A binder for the DUF7053 domain-containing protein from Sordariomycetes faces a chemically mixed site. Greasy side chains lie among charged and polar ones, spread over loops, strands and helices, so an antibody Fv must cover the former without stranding the latter away from water. Nothing here is measured: all structures and binding effects are computational predictions.

Target sequence: MGFLETSFPLSHKHAIPAGVDKATAIAKLHDHIYIIDCGPYVTSRTPQPSPAWDSYDKPKGVTFASEKVDVHEVRNKYENPIMGSDIKSTYYFIDTTEGVFIRVHSPMGTVIESIFTVKEKSDGSLELCHELQGRCNKALAGICKKDADKNYEMLVGIIAQKMVA

Starting Fv: VH: QVQLVESGGGLIQPGGSLRLSCAVSGFSSGIPQQTWVRQAPGKGLEWVSVIISSSFINYADSVVGRFTISRDNSKNTLYLQMNSLRAEDTAVYYCASDIFSPIIYESNLYWGQGTLVTVSS VL: DIQMTQSPSTLSASVGDRVTITCRASQSIDDDLAWYQQKPGKAPKLLIYDADNLESGVPSRFSGSGSGTEFTLTISSLQPDDFATYYCQQYYNSLSSTFGQGTKVDIK

Folding the sequences together gives this model.
């Protein structure tokens, strides 16, 4: 954690519709274009060169399904109080055995790291779980956290609901 | 790497105006926080003005109403417009910018080398 | 504004001495305090942030402590390179991040 930087955690959950099995749900999470296109404000996406796996700063506490970092430039258009109305971000995807890790670099030095996991509940139903760690400037932390909470709650719901299609 | 370059200092008479610039390079996105800090000859550091996310601006009492902080995000350049200059505004002016470094994956405050403003008859 | 008061204003010390500089805030600033070193003709250099976190590349002889209103910078064994002026800065109020008046350390 650097000078003037802070972090914040968030978590979100959403039921996965009946009829979607775990293997299918995980396959959807490994479809990076599917995830991007679930974003309600996304207006464009462009593939970017991938960094070398060995030198990339990889998340801890997950089991990787591949040794690849898939990278896309993504534009979102909505009224953001910090970043303006046309937000250019870089998304870094790494597949995990239970889902996907996504790192998003956004303007104003904001970084969002997300782990999406498919969990089976005791009744046999599936749930999409999302754990997020945000990093941003200390003075902007409240605004960043509130915006991320709203947008990722929406995103998690859209990702889960569209898995049946 | 991150580089900050201040410019625009010089000799000016009392009542005159100058615009300082701080050009920032070597980073990937917008800068969340930038500050002007000045130091009169032989004196300590004095906070002058801050801009946070273009939405929050403030000034020291000694300069409010005379100085205007702004930035051009397309050029990654911070400005300080100084009007109605006084002898007590004589100082080295530093810009300090909170910048995310993609090499260390952390944000830190970076300083330029300063630009001298001399206000003298 | 939050006023920051440093003491002493000037000190003289020998190489190898333990040096302590204090900074007092006019109100609680939690741990939102940084220490800087400045040499003549140079920009300030960050040493310590959040009261006790050592900036990367700063020698381990520098340490910080304190919270609330009382803070210290300690140099455990003064070296010739440590001849400089030291400033504290609060950033508890991000819209008015004021400095202490400075402490000049002369090596004798």
């Amino acid at each position: 954690m650097g000078f003037l930087e802070t972090s914040f955690p968030l978590s979100h959950k959403h039921a996965i519709p009946a009829g979607v099995d775990k293997a299918t749900a995980i396959a959807k999470l490994h479809d990076h274009i599917y995830i991007i296109d679930c974003g309600p404000y996304v207006t464009s996406r462009t593939p970017q060169p991938s960094p070398a796996w060995d030198s990339y700063d990889k998340p801890k506490g997950v089991t990787f399904a591949s040794e690849k970092v898939d990278v896309h430039e993504v534009r979102n258009k909505y009224e953001n109080p910090i970043m303006g109305s046309d937000i250019k971000s870089t998304y870094y995807f790494i597949d995990t055995t239970e889902g996907v890790f996504i790192r998003v670099h956004s303007p104003m030095g904001t970084v969002i790291e997300s782990i999406f996991t498919v969990k089976e509940k005791s009744d046999g139903s599936l749930e999409l779980c999302h754990e997020l760690q945000g990093r941003c400037n200390k003075a902007l932390a409240g605004i960043c956290k509130k915006d991320a909470d709203k947008n990722y709650e929406m995103l998690v719901g859209i990702i889960a609901q569209k898995m049946v299609a | 790497q991150v580089q900050l370059v201040e410019s625009g200092g010089g000799l000016i008479q009392p009542g005159g105006s100058l615009r300082l610039s701080c050009a920032v390079s070597g980073f990937s996105s917008g800068i969340p926080q930038q500050t002007w800090v000045r130091q009169a000859p032989g004196k300590g550091l004095e906070w002058v003005s801050v801009i946070i996310s273009s939405s929050f601006i403030n000034y020291a009492d000694s300069v409010v109403g005379r100085f205007t902080i702004s930035r051009d995000n397309s050029k990654n350049t911070l400005y300080l417009q100084m009007n109605s200059l006084r002898a007590e505004d004589t100082a080295v002016y530093y810009c300090a910018s909170d910048i995310f470094s993609p090499i260390i994956y952390e944000s830190n405050l970076y300083w330029g080398q300063g630009t001298l403003v001399t206000v003298s008859s | 504004d939050i006023q920051m008061t440093q003491s002493p204003s000037t000190l003289s010390a020998s190489v190898g001495d333990r040096v302590t500089i204090t900074c007092r805030a006019s109100q609680s600033i939690d741990d939102d305090l940084a220490w800087y070193q400045q040499k003549p003709g140079k920009a300030p250099k960050l040493l310590i942030y959040d009261a006790d976190n050592l900036e990367s590349g700063v020698p381990s002889r520098f340490s910080g402590s304190g919270s609330g209103t009382e803070f210290t910078l300690t140099i455990s064994s003064l070296q010739p390179d440590d001849f400089a002026t030291y400033y504290c800065q609060q950033y508890y109020n991000s819209l008015s991040s004021t400095f202490g008046q400075g402490t000049k350390v002369d090596i004798k």

Numbering runs sequentially along each chain and follows no antibody scheme. At the start, heavy L109 and light A34, L46, Y49 and Y91 surround target F3. Light D32 and D50 form salt bridges with target K138, while heavy Q33 and D98 hydrogen-bond to target N137. This Fv is the first working design.

The first mutant combines heavy N108L and light Y49W. Heavy N108, in CDR-H3, grazes target F3, while framework residue light Y49 rests on target G2 and F3 and hydrogen-bonds to the M1 backbone. Carrying both mutations, the Fv is probably a far weaker binder than the working design. No reliable pose emerges. Both changes add nonpolar bulk near target F3 and may crowd it, but their effects cannot be separated here.

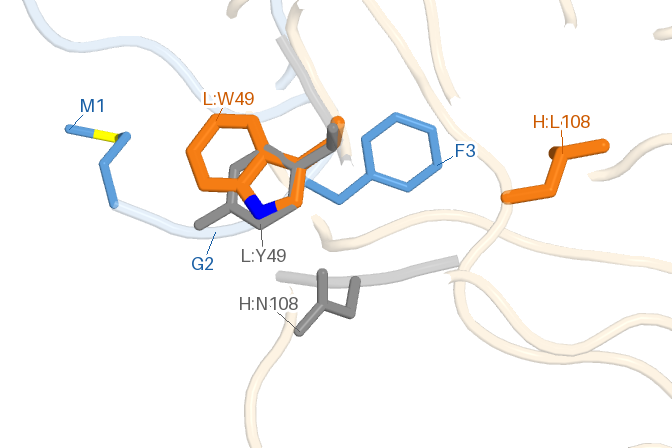
Light Y49W and heavy N108L are overlaid on the earlier pose by target M1, G2 and F3, with old side chains gray, new ones orange and target residues blue. Dashes in these pictures mark polar contacts in a single prediction; the text goes by what most predictions agree on, which may be fewer bonds.

Next come heavy S29K, I31V and S53D with light D50N. In CDR-H1, heavy S29 and I31 brush the target loop around M108. Heavy S53 hydrogen-bonds to the target I82 backbone and touches L140, and light D50 pairs with target K138. The set appears strongly detrimental to predicted binding, and the complex cannot be modelled with confidence. Losing a salt bridge and placing a carboxylate beside a leucine are both plausible causes.

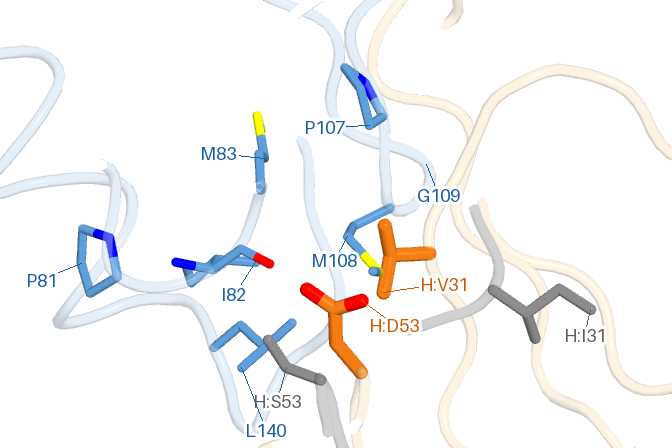
Heavy S53D and I31V are overlaid on the earlier pose near target I82, M108 and L140.

Heavy P32F replaces a CDR-H1 proline that lies against target M108 and N137. Once it is introduced, the Fv is predicted to bind much more weakly. The phenylalanine reaches target E5, G109 and N137, and contacts elsewhere reshuffle, with some gained and others lost. A large, flat ring may fit poorly among these polar neighbors.

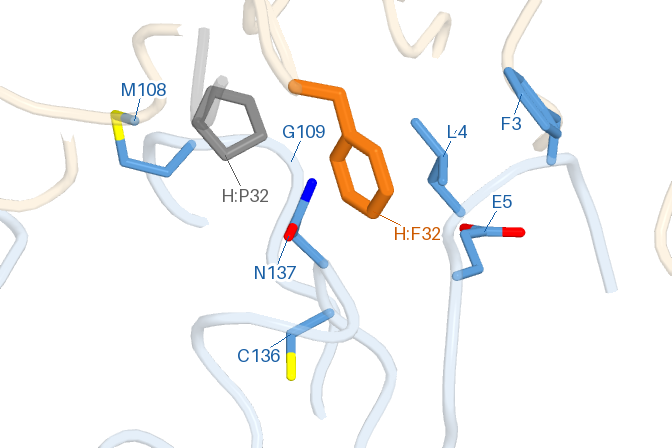
Heavy P32F is shown with target residues including E5, M108, G109 and N137.

Heavy N108I changes only the asparagine that grazes target F3. With this mutation, the Fv is probably a much weaker binder, and it has no dependable pose. Leucine and isoleucine have now both accompanied large predicted losses here, suggesting that the asparagine helps shape CDR-H3 despite its slight contact with the target.

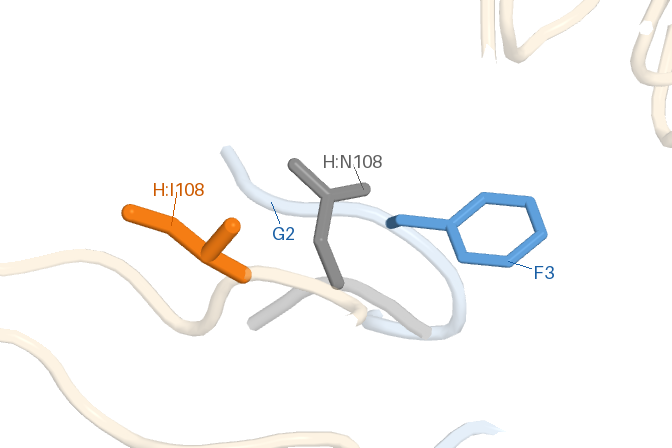
Heavy N108I is overlaid on the earlier pose beside target G2 and F3.

Light Y91F removes the hydroxyl from a CDR-L3 ring that presses on target F3 and L4. It appears inconsequential for predicted binding, so the tyrosine stays. The phenylalanine keeps both contacts, although heavy F100 loses touch with target H105. The ring, more than its hydroxyl, likely does the work.

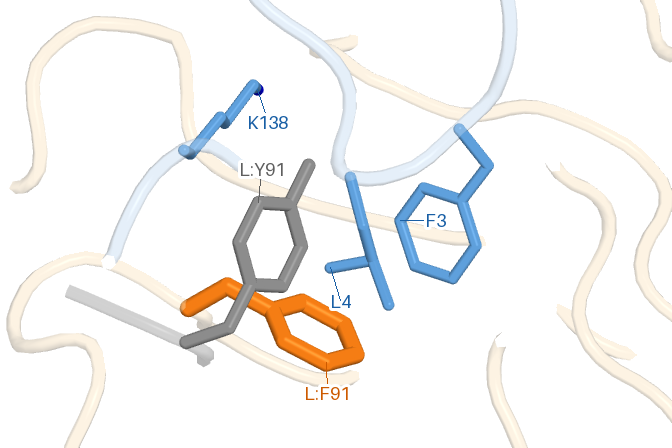
Light Y91F is shown with target F3, L4 and K138.

Another mutant joins heavy P32I, F100E and I104T with light Y49W. Heavy P32 touches target M108 and N137, heavy F100 covers target H105, G109 and V111, and heavy I104 has no steady partner. Light Y49 lies along target M1 to F3. Once these mutations are in, the Fv becomes a tighter binder in the prediction, and it takes over as the working design.

Heavy I32 keeps the proline's partners and adds target G109, while heavy E100 and T104 merely skim G109 and R135, respectively. Light W49 covers target M1 to F3 without the old hydrogen bond. No mutation can be credited alone, but tryptophan is evidently tolerated in this setting, and isoleucine may fit heavy position 32 where phenylalanine is too bulky.

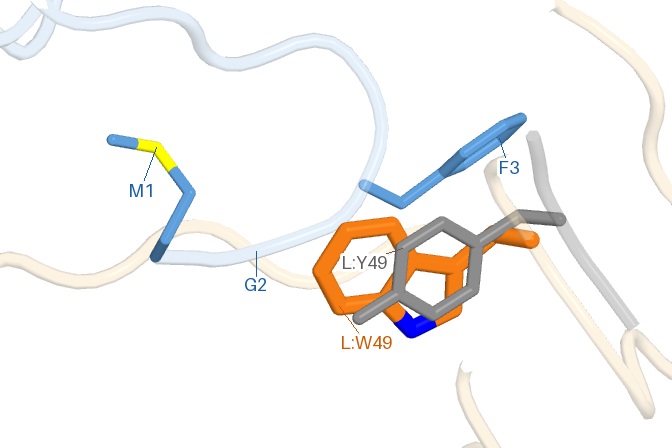
Light Y49W is shown against target M1, G2 and F3.

Heavy P102E alters a CDR-H3 proline with no lasting target contact. Carrying it, the Fv probably binds no differently from the working design, and the proline is kept. The glutamate also finds no partner, so its charge presumably stays in water.

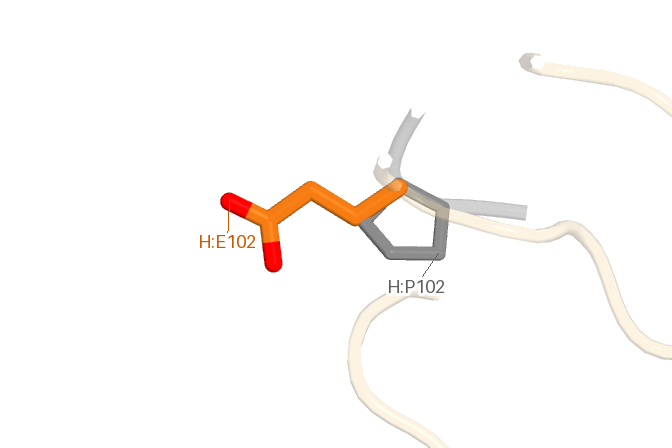
Heavy P102E is shown with no target residue near enough to draw.

Heavy F56L shrinks a CDR-H2 side chain that sits on target L140 and I143. The mutation appears neutral for predicted binding and is not adopted. Leucine only brushes target L140, which suggests that full aromatic coverage of this helix adds little.

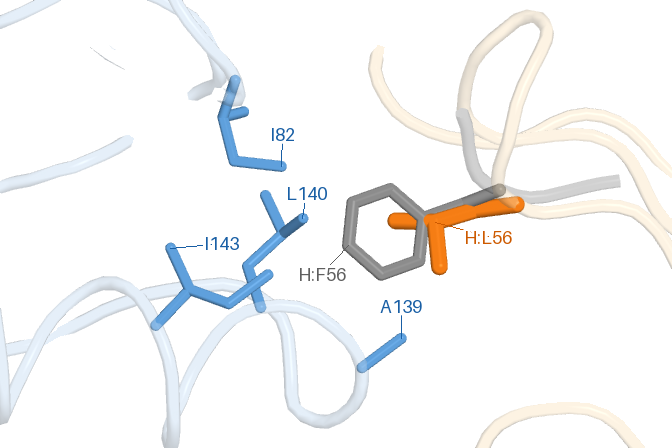
Heavy F56L is shown near target I82, A139, L140 and I143.

Heavy F56Y and D98H are then tried with light A34V and S94V. Heavy F56 touches target L140 and I143, and heavy D98 now only skims target F3, L4 and N137. Light A34 abuts target F3, and light S94 meets target A139. Once these are introduced, the Fv becomes a far weaker binder by prediction.

Locally, the new residues look comfortable. Heavy Y56 and light V34 keep their contacts, heavy H98 touches target L4 and hydrogen-bonds to the F3 backbone, and light V94 adds target K138. However, light L46 leaves target F3 and light D50 loses its salt bridge. The added bulk may displace these supports, though no single culprit is isolated.

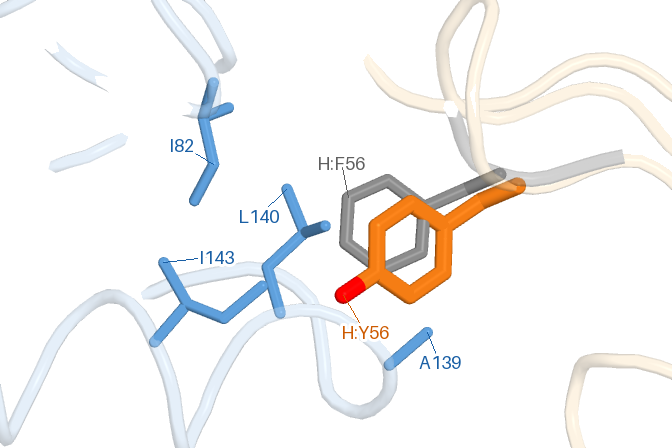
Heavy F56Y is shown near target I82, A139, L140 and I143.

Heavy D98Q removes the charge from the CDR-H3 aspartate that skims target F3, L4 and N137. It appears beneficial to predicted binding and enters the working design. The glutamine itself only grazes target F3 and L4, but heavy Y105 gains contact with target Y92, and light S94 with target K138. A neutral amide may be cheaper to shield from water than a carboxylate beside these greasy residues.

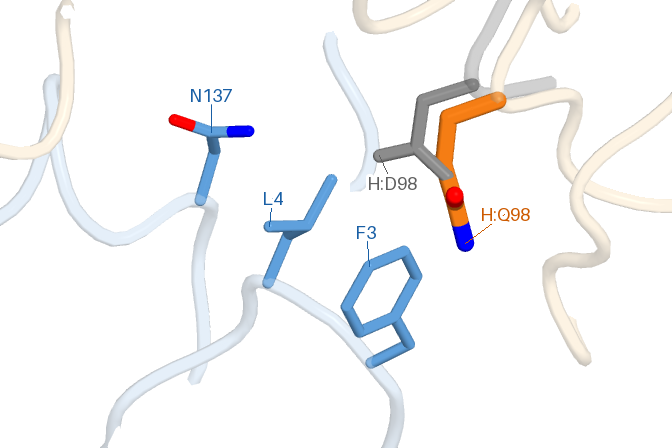
Heavy D98Q is shown with target F3, L4 and N137.

Heavy Q33G and Y105G strip away two side chains. Heavy Q33 hydrogen-bonds to target N137, while heavy Y105 lies against target Y92 and H105 and hydrogen-bonds to the former. Carrying both glycines, the Fv is probably a stronger binder, and it becomes the working design.

The glycines barely reach the target, at N137 and D57 respectively, but their neighbors engage. Heavy I31 forms a backbone-to-backbone hydrogen bond with target G109. Heavy I32 trades target M108 for E5 and hydrogen-bonds through its backbone to target N137. Extra room or flexibility likely lets the loops settle closer, although the share of each glycine is unknown.

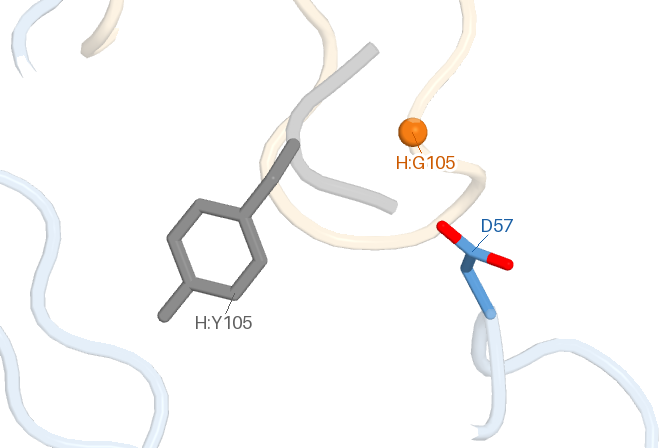
Heavy Y105G is shown near target D57, with the old binder overlaid on the new pose.

Heavy I52L now accompanies light D50E, Q89N and L95A. Heavy I52 nestles against target M108, N137 and L140. Light D50 pairs with target K138, light Q89 grazes target F3, and light L95 touches target A139. Together the mutations appear severely detrimental to predicted binding, leaving no trustworthy pose. Each preserves chemical class but changes shape or reach, which a close-fitting interface may not absorb.

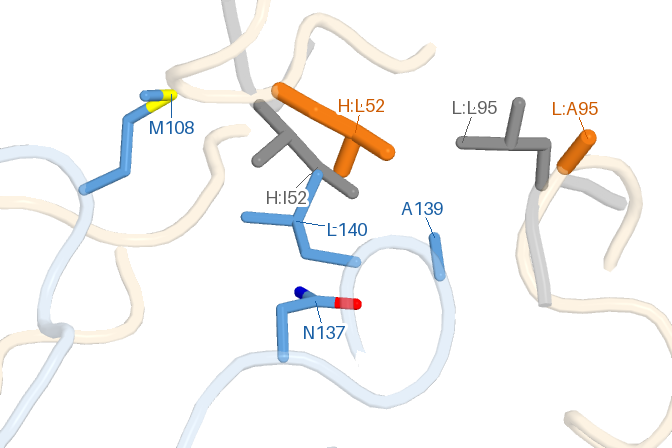
Heavy I52L and light L95A are overlaid on the earlier pose by target M108, N137, A139 and L140.

Light S94T adds a methyl group to the CDR-L3 serine lying against target K138 and A139. Once it is added, the Fv is expected to bind far more weakly. Threonine keeps the same partners, so the contacts do not explain the drop. Since valine here also belongs to a mutant with a large predicted loss, branching next to the backbone may suit this position poorly.

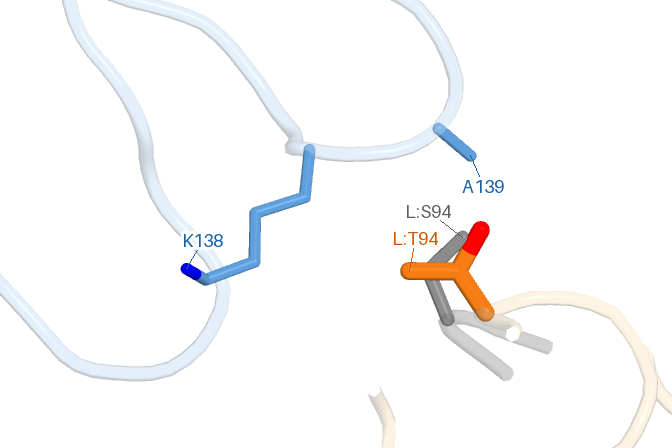
Light S94T is shown against target K138 and A139.

Heavy S53W, P102M, I103Y and G105K all enlarge their side chains. In the current pose, heavy S53 touches target M108, and heavy P102 meets target Y92 and H105. Heavy I103 rests on target P51 and Y56 and shares a backbone hydrogen bond with target D57, which heavy G105 grazes. Carrying this set, the Fv is probably a far weaker binder, with no credible pose. Crowding is a reasonable guess, since all these positions now lie at the interface.

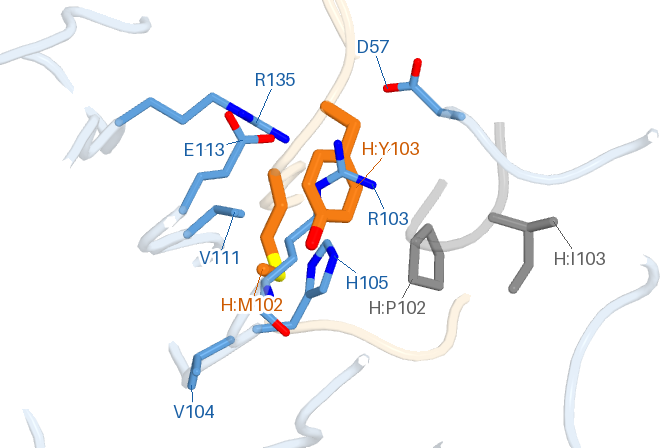
Heavy I103Y and P102M are overlaid on the earlier pose near target residues including D57, H105 and R135.

Heavy S107D is combined with light D32T, S94K and L95F. Heavy S107 hydrogen-bonds to target E5, and light D32 pairs with target K138. Light S94 touches target K138 and A139, and light L95 also meets A139. The combination appears highly detrimental to predicted binding, and no pose is well supported. Electrostatics offers a likely reason: an acid arrives beside target E5, while target K138 loses an acidic partner and gains a lysine neighbor.

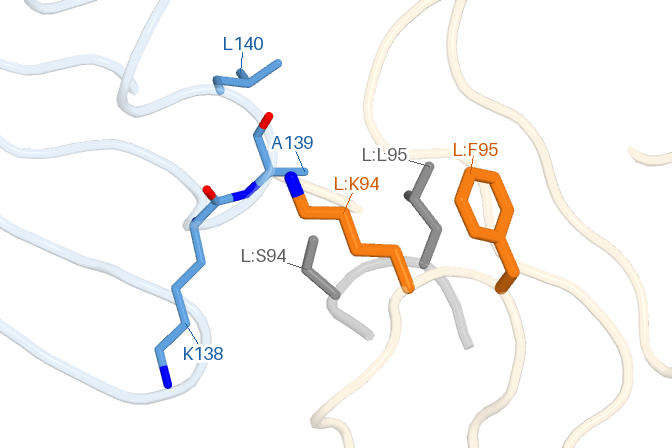
Light S94K and L95F are overlaid on the earlier pose by target K138, A139 and L140.

Heavy G30P stiffens CDR-H1 at a glycine that brushes target G109. Once the proline is in place, the modelled Fv becomes a much weaker binder. Heavy P30 has no steady contact, heavy I31 and I32 lose their backbone hydrogen bonds to the target, and I32 leaves target E5. Heavy Q98 gains hydrogen bonds to target N137 and the F3 backbone, apparently without compensating. Proline probably blocks the loop shape that presents the CDR-H1 backbone.

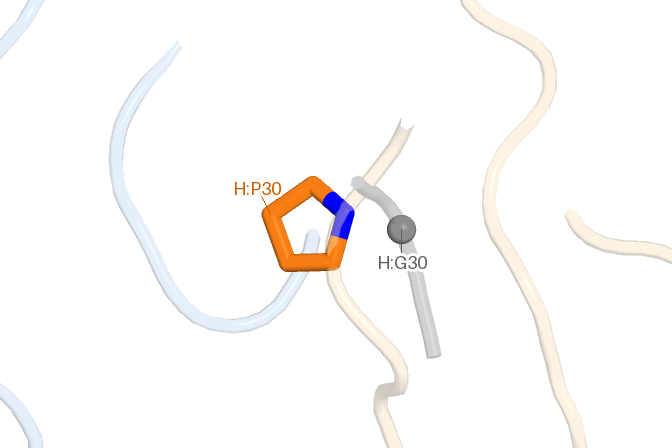
Heavy G30P is shown with the old binder overlaid on the new pose and no target residue near enough to draw.

The best design overall carries heavy P32I, Q33G, D98Q, F100E, I104T and Y105G with light Y49W. It is predicted to bind far better than the starting Fv, with a confidently modelled interface.

Final Fv: VH: QVQLVESGGGLIQPGGSLRLSCAVSGFSSGIIGQTWVRQAPGKGLEWVSVIISSSFINYADSVVGRFTISRDNSKNTLYLQMNSLRAEDTAVYYCASQIESPITGESNLYWGQGTLVTVSS VL: DIQMTQSPSTLSASVGDRVTITCRASQSIDDDLAWYQQKPGKAPKLLIWDADNLESGVPSRFSGSGSGTEFTLTISSLQPDDFATYYCQQYYNSLSSTFGQGTKVDIK

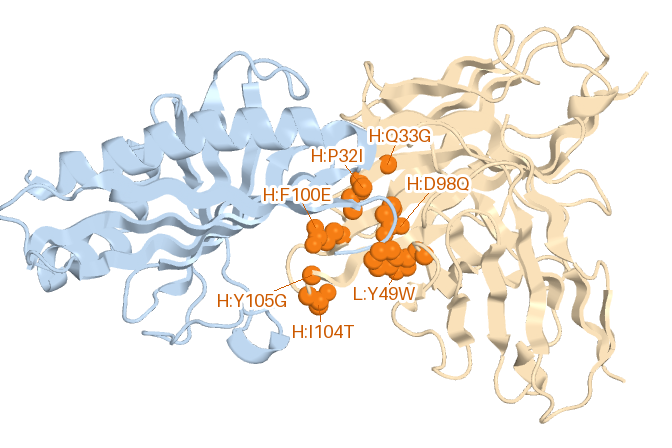
The final complex is shown with the target pale blue, the binder pale orange and side chains that differ from the start as orange spheres.

For this target, the predictions favor a snug, largely nonpolar enclosure of target F3, built from heavy L109 and light A34, L46, W49 and an aromatic ring at light 91, with neutral heavy Q98 alongside. They favor acids at light 32 and 50 for target K138, and a hydroxyl at heavy 107 for target E5. Heavy E100 pairs with target R135, though it also sits near the like charge of E5. Aliphatic heavy I52, heavy I103 and light L95 cover nonpolar patches, while heavy 56 accepts either phenylalanine or leucine.

The predictions also favor backbone access, with heavy I31, I32 and I103 hydrogen-bonding to target G109, N137 and D57, apparently helped by the glycine pair at heavy 33 and 105. They argue against proline at heavy 30, phenylalanine at heavy 32, branched hydrophobes at heavy 108 and even a small enlargement of light S94. Changes that remove the acids around target K138 or bring a new acid to heavy 107 also look risky, though those are seen only in combination.